Nanobody designs against a DUF6527 family protein

A tryptophan on one strand of the target, a DUF6527 family protein from Flavobacteriaceae, sat amid the site covered by a 121-residue nanobody. No experiment backs what follows: every structure and outcome was computed.

Target sequence, possibly one domain of the protein: MRALRNIIQNISTHFPWNRYTFRYVEDIPEYPARRILYIVGSIKSSWLLFFKCPCGCDKVIHLNLMEDESPRWSYTMIRNRVNIAPSIHRLKGCKSHFWIKKGRIIWCFH

Starting nanobody: QVQLVESGGGLVQAGGSLRLSCAASGFTFSVWRMEWYRQAPGKEREGIAVIRDSGHGTRYADSVKGRFTISRDNAKNTVYLQMNSLKPEDTAVYYCNVAKVPSPDELEEYWGQGTQVTVSA

Predicted structure:
């Protein structure tokens, strides 16, 4: 009963949103929250974006935003929702491959 | 071995200026971006500026934009932070940092030991 109850609580409808929100950070959190895209810098002048992997493994993904380095990502905002390009493909761990469009995770399959 | 050594901190009155330096060694400085962070007492570390490896291409946090200028001299393996119009809120330990993001799974980073900046009212 305890294990089943924990499983039910873990899959409960405490998911009010299927979307990532974002924050520009002046203070770098020691423990990032799930489903938040953290953008280091300012609206027109940012250089790093990080967030917890959407697969639930708690690995923190880091994306370079500087155009002079490779690999490089960019983001745009439409109606307060973040789009990230290109897709994100992890090379280790869960090896997840996905897009972030309008704050939502769009999984890639091969 | 990568080393980053900050200098130029000190005590300054509000409205004053300071120039911080970060001397780098143990890696190919000219192909890495350089960053400045700061940490005020009781606060988490704040990213404040970044400069591209070429020296062209800078980004700033809103809290310092227009007052601070990051620059680099690749011949001297040194990155600088010119801080003007200093405020008491700028009081912090200032760290230079070098970072590379080879993949979404990896962050390679090295930090200096920091230099104290104290801005009195």
């Amino acid at each position: 009963m305890r294990a089943l109850r924990n499983i039910i609580q873990n899959i409960s409808t405490h998911f009010p949103w299927n979307r990532y929100t974002f924050r520009y950070v002046e203070d770098i959190p020691e423990y990032p929250a799930r489903r938040i895209l953290y953008i280091v810098g300012s609206i027109k002048s940012s250089w790093l974006l990080f967030f917890k992997c959407p697969c639930g493994c708690d690995k923190v993904i880091h994306l370079n935003l500087m155009e002079d380095e490779s690999p490089r990502w960019s983001y745009t905002m439409i109606r307060n929702r973040v789009n990230i390009a290109p897709s994100i493909h992890r090379l280790k761990g869960c090896k997840s491959h996905f897009w972030i469009k309008k704050g939502r995770i769009i999984w890639c399959f091969h | 071995q990568v080393q980053l050594v900050e200098s130029g901190g000190g005590l300054v009155q509000a409205g004053g200026s300071l120039r911080l330096s970060c001397a780098a060694s143990g890696f190919t400085f000219s192909v890495w971006r350089m960053e400045w962070y700061r940490q005020a007492p009781g606060k988490e570390r704040e990213g404040i500026a970044v400069i591209r490896d070429s020296g062209h291409g800078t980004r700033y946090a809103d809290s310092v934009k227009g007052r601070f200028t990051i620059s680099r001299d690749n011949a001297k393996n040194t990155v600088y932070l010119q801080m003007n119009s200093l405020k008491p809120e700028d009081t912090a330990v200032y760290y230079c940092n070098v970072a590379k993001v080879p993949s979404p799974d990896e962050l390679e980073e090295y930090w200096g030991q920091g230099t104290q900046v104290t801005v009195s009212a």

Residues are numbered sequentially along each chain, not by an antibody scheme. That tryptophan, W47, and the target's M66 lay against the binder's CDR2. The binder's framework met the target loop containing E26, D27 and I28, while CDR3 ran past the target's H62 towards R90 and K92. Each design carried one replacement and was compared with the template, the best design up to then.

Basically, E46L pushed predicted binding downward. The binder's framework glutamate had rested against the target's E26, like charge beside like charge. Leucine removed that pairing and touched the target's D27 instead, but the binder lost a backbone hydrogen bond from R45 to the target's I28 and a salt bridge from R59 to the target's E67. Those losses may have outweighed any relief.

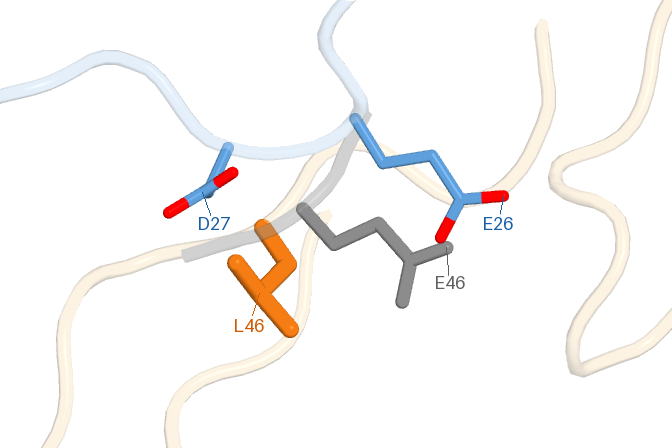
E46L near target E26 and D27, with the old side chain gray, the new one orange and target residues blue. Dashes in these pictures mark polar contacts in a single prediction; the description keeps to bonds found in a majority of the models.

Consider V50T, in CDR2. Relative to the template, predicted affinity was sharply lowered. Valine had packed against the target's W47 and M66. Threonine is similar in shape but puts a hydroxyl in place of a methyl, probably a poor match for those nonpolar neighbours. The variant could not be placed reliably, so its contacts were unknown.

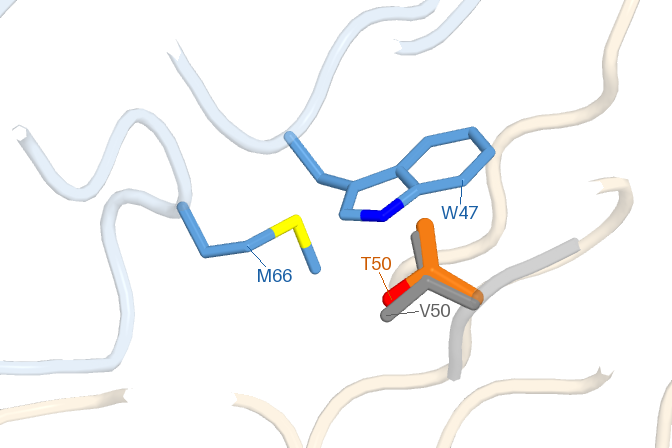
V50T laid onto the earlier design's pose, with target W47 and M66.

E109R strengthened predicted binding to the target. The CDR3 glutamate had had no lasting partner, whereas arginine formed a salt bridge with the target's D27, a natural fit for an acidic loop. The binder's Y37 also gained contact with D27 and a hydrogen bond to the target's W47, although binder R45 lost its backbone bond to target I28. This design became the template.

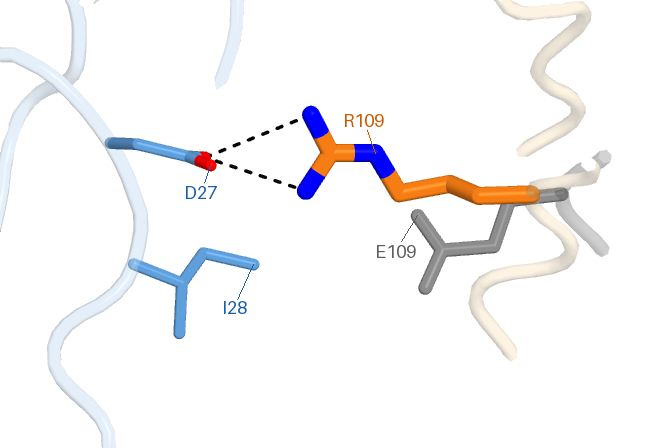
E109R with target D27 and I28.

The P104E variant was scored, and the predicted verdict was strongly detrimental. This CDR3 proline had nestled against the target's L63, W73 and I88, with its backbone hydrogen-bonded to that of the target's H62. No trustworthy pose emerged for glutamate, but burying a charge among such residues would plausibly be costly.

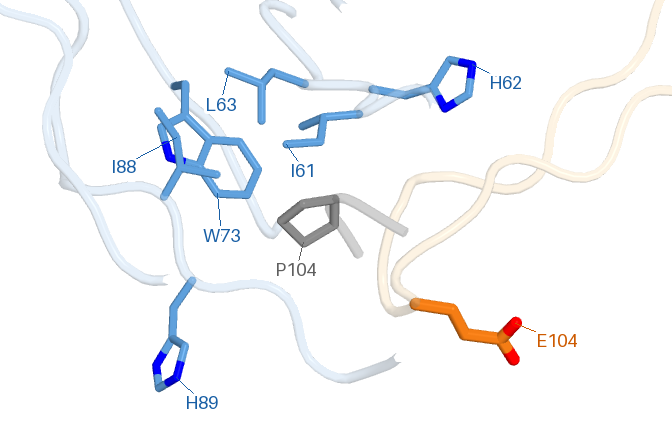
P104E laid onto the earlier design's pose, with target H62, L63, W73, I88 and neighbours.

Introducing V50I brought a decline in predicted binding. Isoleucine kept no stable hold on the target, where valine had touched W47 and M66. The binder gained some packing through CDR3, but its R33 lost a hydrogen bond to the target's N64 and its R59 left the target's W47. Being nonpolar was apparently not enough, and the extra carbon may have shifted the fit.

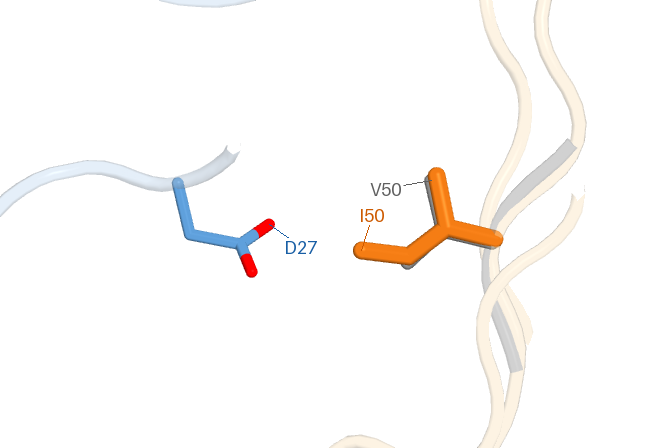
V50I with target D27, the old binder laid onto the new pose.

The model suggested that L107F left affinity for the target higher than before. Leucine at this CDR3 position had reached only the target's H62. Phenylalanine kept that contact and added the target's I28 and L48, so its broad ring probably covered a nonpolar patch that leucine could not span. It joined R109 in the template.

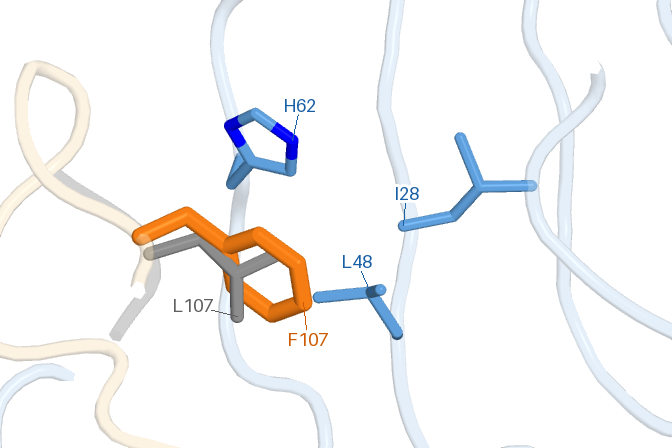
L107F with target I28, L48 and H62.

Basically, A99R moved predicted binding down. The CDR3 alanine had made no regular contact, and arginine merely grazed the target's L48 and H62, finding no acidic partner. The loop seemed to rearrange around it: binder P102 took over from V101 against the target's H62, and binder P104 lost its backbone bond to that residue.

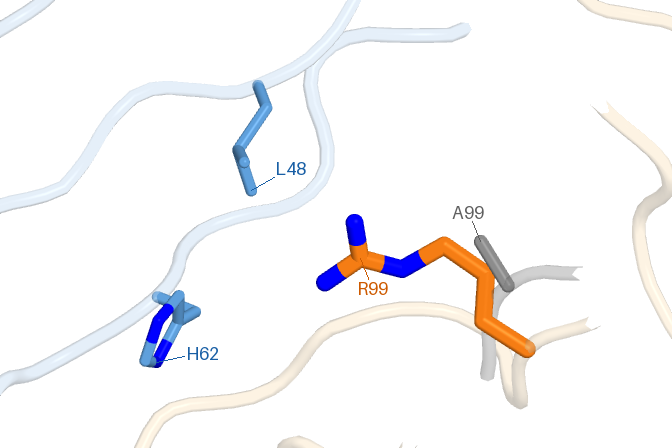
A99R with target L48 and H62.

Consider D53N, in CDR2. Predicted affinity was neither appreciably raised nor lowered. Aspartate had not engaged the target consistently, and asparagine only brushed the target's E69. The charge seemed to matter little at this distance, and the template kept D53.

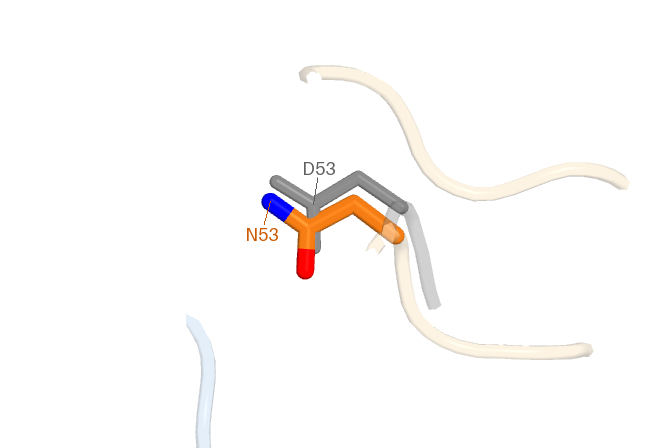
D53N, with no target residue close enough to be drawn.

R109L weakened predicted binding to the target. Leucine could not replace arginine's salt bridge with the target's D27 and found no other lasting contact. Binder Y37 also lost its hydrogen bond to the target's W47, and binder R52 its salt bridge with the target's D68. New contacts from binder P102 evidently did not compensate.

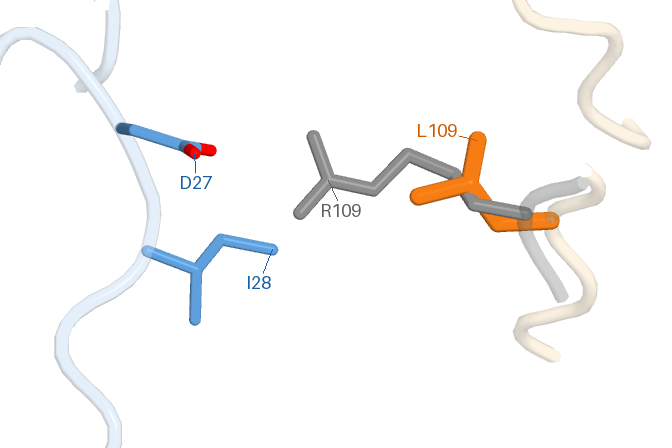
R109L with target D27 and I28.

Scoring the F107S variant gave a predicted verdict of severely detrimental. Serine still touched the target's H62 but gave up I28 and L48, and the bond from binder Y37 to target W47 disappeared. Together with the leucine result, this pointed to a need for nonpolar bulk here.

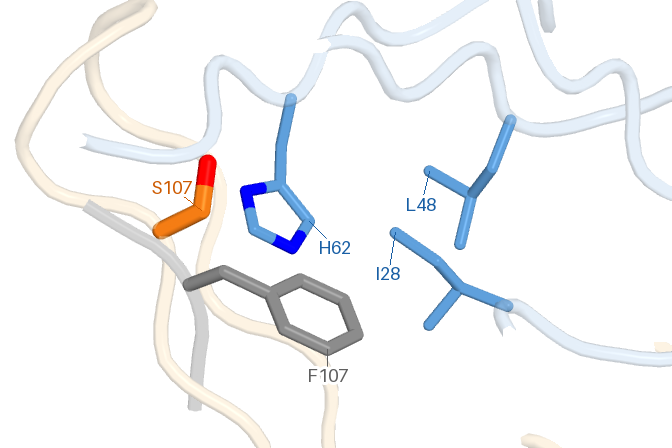
F107S with target I28, L48 and H62.

Introducing R109S produced a steep decline in predicted binding. Short, neutral serine had no steady partner in place of the target's D27. The binder's R45 lost its own salt bridge to D27, and its Y37 again let go of the target's W47, suggesting that arginine had helped hold nearby contacts in place.

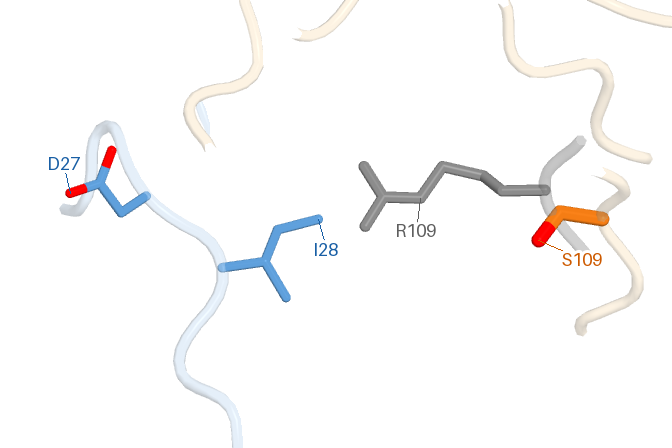
R109S with target D27 and I28.

The model suggested that P104H left affinity much lower than before. Histidine kept the backbone bond to the target's H62 and the packing on W73 and I88, and even added hydrogen bonds to the backbone of the target's H89 and R90. However, it lost the target's L63. The larger, polar ring probably sat poorly where proline had fitted, despite its new bonds.

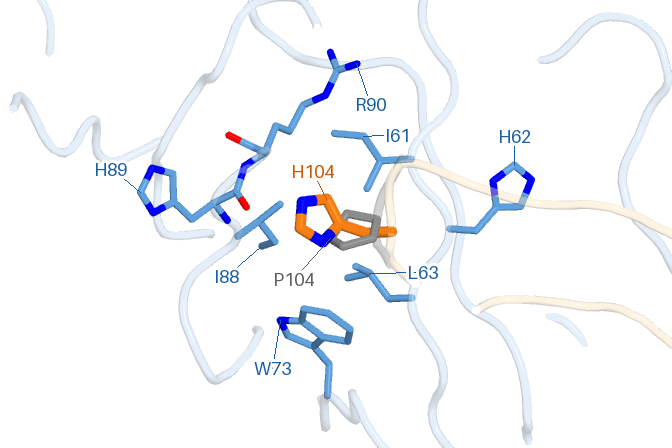
P104H with target H62, L63, W73, I88, H89, R90 and I61.

Basically, P102E pushed predicted binding nowhere. Proline and glutamate alike only skimmed the target's P71, which probably explains why this CDR3 position tolerated so different a side chain. The replacement was not kept.

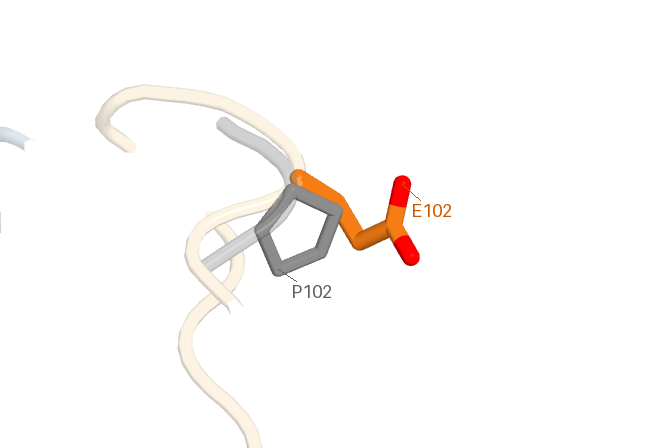
P102E, with no target residue near enough to be drawn.

Consider P104Q. Against the template, predicted affinity was greatly lowered. Glutamine retained the backbone bond to the target's H62 and contact with W73, and hydrogen-bonded to the backbone of the target's H89, but it abandoned L63 and I88. As with histidine, a polar bond seemed a poor trade for nonpolar packing.

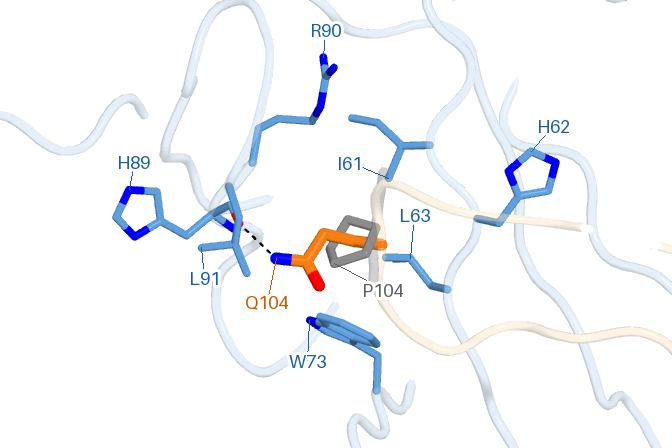
P104Q with target H62, L63, W73, H89 and neighbours.

E46Y greatly weakened predicted binding. Tyrosine stayed against the target's E26 without glutamate's like charge, and added packing and a backbone hydrogen bond with the target's D27. Yet binder R45 lost its salt bridge to D27, and binder Y37 lost both D27 and the target's W47. Like leucine, tyrosine appeared to unsettle the surrounding framework contacts.

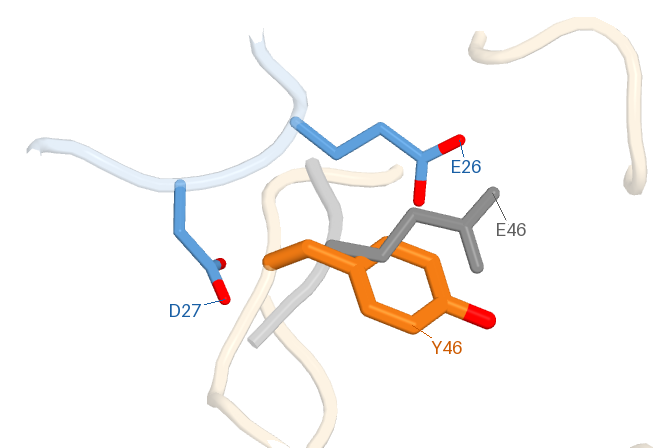
E46Y with target E26 and D27.

The R109V variant was scored, with a predicted verdict of heavily detrimental. Valine made no persistent contact, so the salt bridge to the target's D27 vanished, as did the bond from binder Y37 to target W47. The missing positive charge was common to leucine, serine and valine, though the contacts did not clearly explain why leucine suffered least.

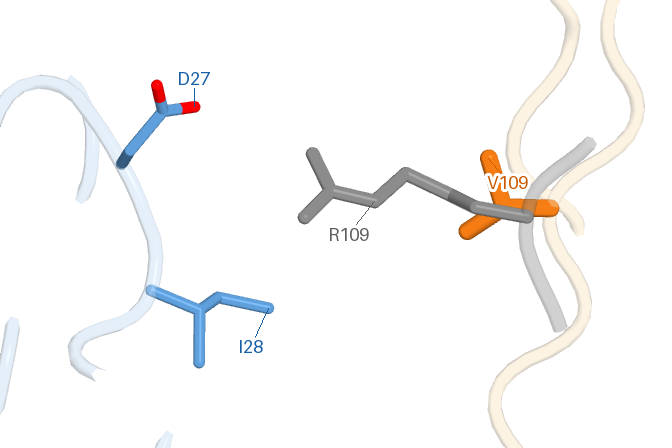
R109V with target D27 and I28.

Introducing P104V gave no real shift in predicted binding. Valine lacked proline's backbone bond to the target's H62, but preserved packing on the target's L63, W73 and I88 and also touched R90. Histidine and glutamine had kept that bond and fared badly, so compact nonpolar packing looked more important. Proline stayed in the template.

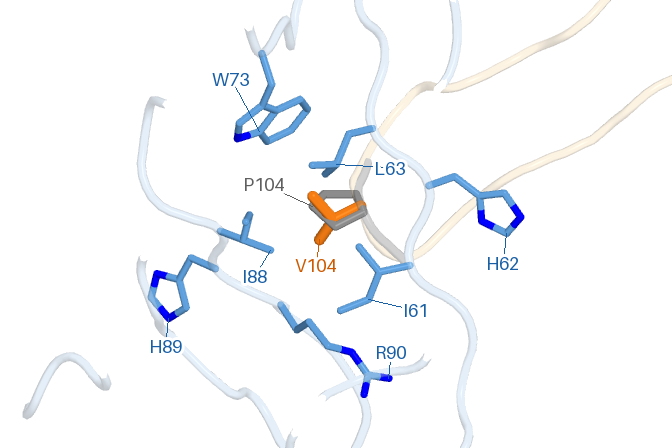
P104V with target L63, W73, I88, R90 and neighbours.

The model suggested that R52S left affinity higher than before. The CDR2 arginine had lain against the target's M66, D68 and E69, forming a salt bridge with D68. Serine hydrogen-bonded to D68 and still touched E69, while the backbone of binder D53 gained a hydrogen bond to E69. The smaller side chain probably let the two loops draw closer, which was worth more than the salt bridge. This design became the template.

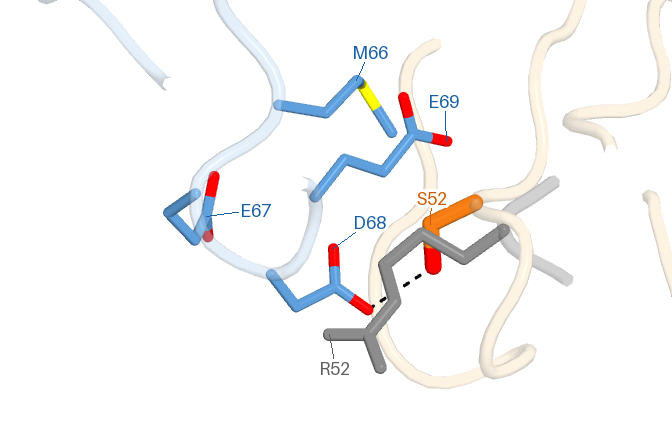
R52S with target M66, E67, D68 and E69.

Basically, D53S left predicted binding where it was. The binder's aspartate now lay close to the like charges of the target's D68 and E69. Serine removed that pairing and kept the backbone bond to E69, but binder R33 lost its salt bridge to E69. The effects may have cancelled, and the replacement was not carried forward.

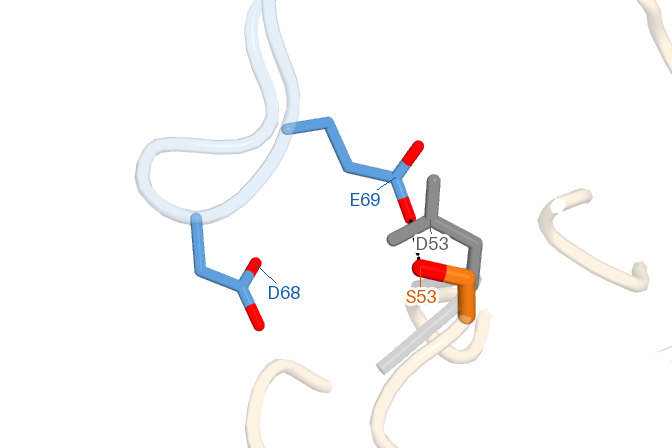
D53S with target D68 and E69.

The best design overall combined E109R, L107F and R52S. It was predicted to bind far better than the starting nanobody, and its modelled interface was a confident one.

Final nanobody: QVQLVESGGGLVQAGGSLRLSCAASGFTFSVWRMEWYRQAPGKEREGIAVISDSGHGTRYADSVKGRFTISRDNAKNTVYLQMNSLKPEDTAVYYCNVAKVPSPDEFERYWGQGTQVTVSA

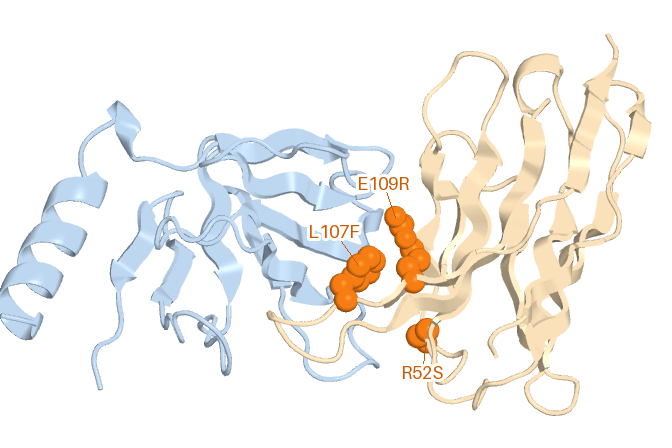
The final complex, target pale blue and binder pale orange, with side chains that differ from the start as orange spheres.

For this target, the predictions favored a CDR3 with arginine at 109 to pair with the target's D27, a large aromatic at 107 to span the target's I28, L48 and H62, and compact, nonpolar proline or valine at 104 against the target's L63, W73 and I88. In CDR2 they favored valine at 50 against the target's W47 and M66, and serine over arginine at 52 beside the target's D68 and E69. The binder's R33, Y37, R45, R59, D105 and E106 supplied further hydrogen bonds and salt bridges, but were never varied. Binder positions 53 and 102 tolerated the replacements tried.

The predictions disfavored polar or charged side chains at binder position 104, serine at 107, neutral residues at 109, arginine at 99, and even the conservative threonine or isoleucine at 50. They also favored keeping the binder's E46 over leucine or tyrosine, despite the like charge beside it.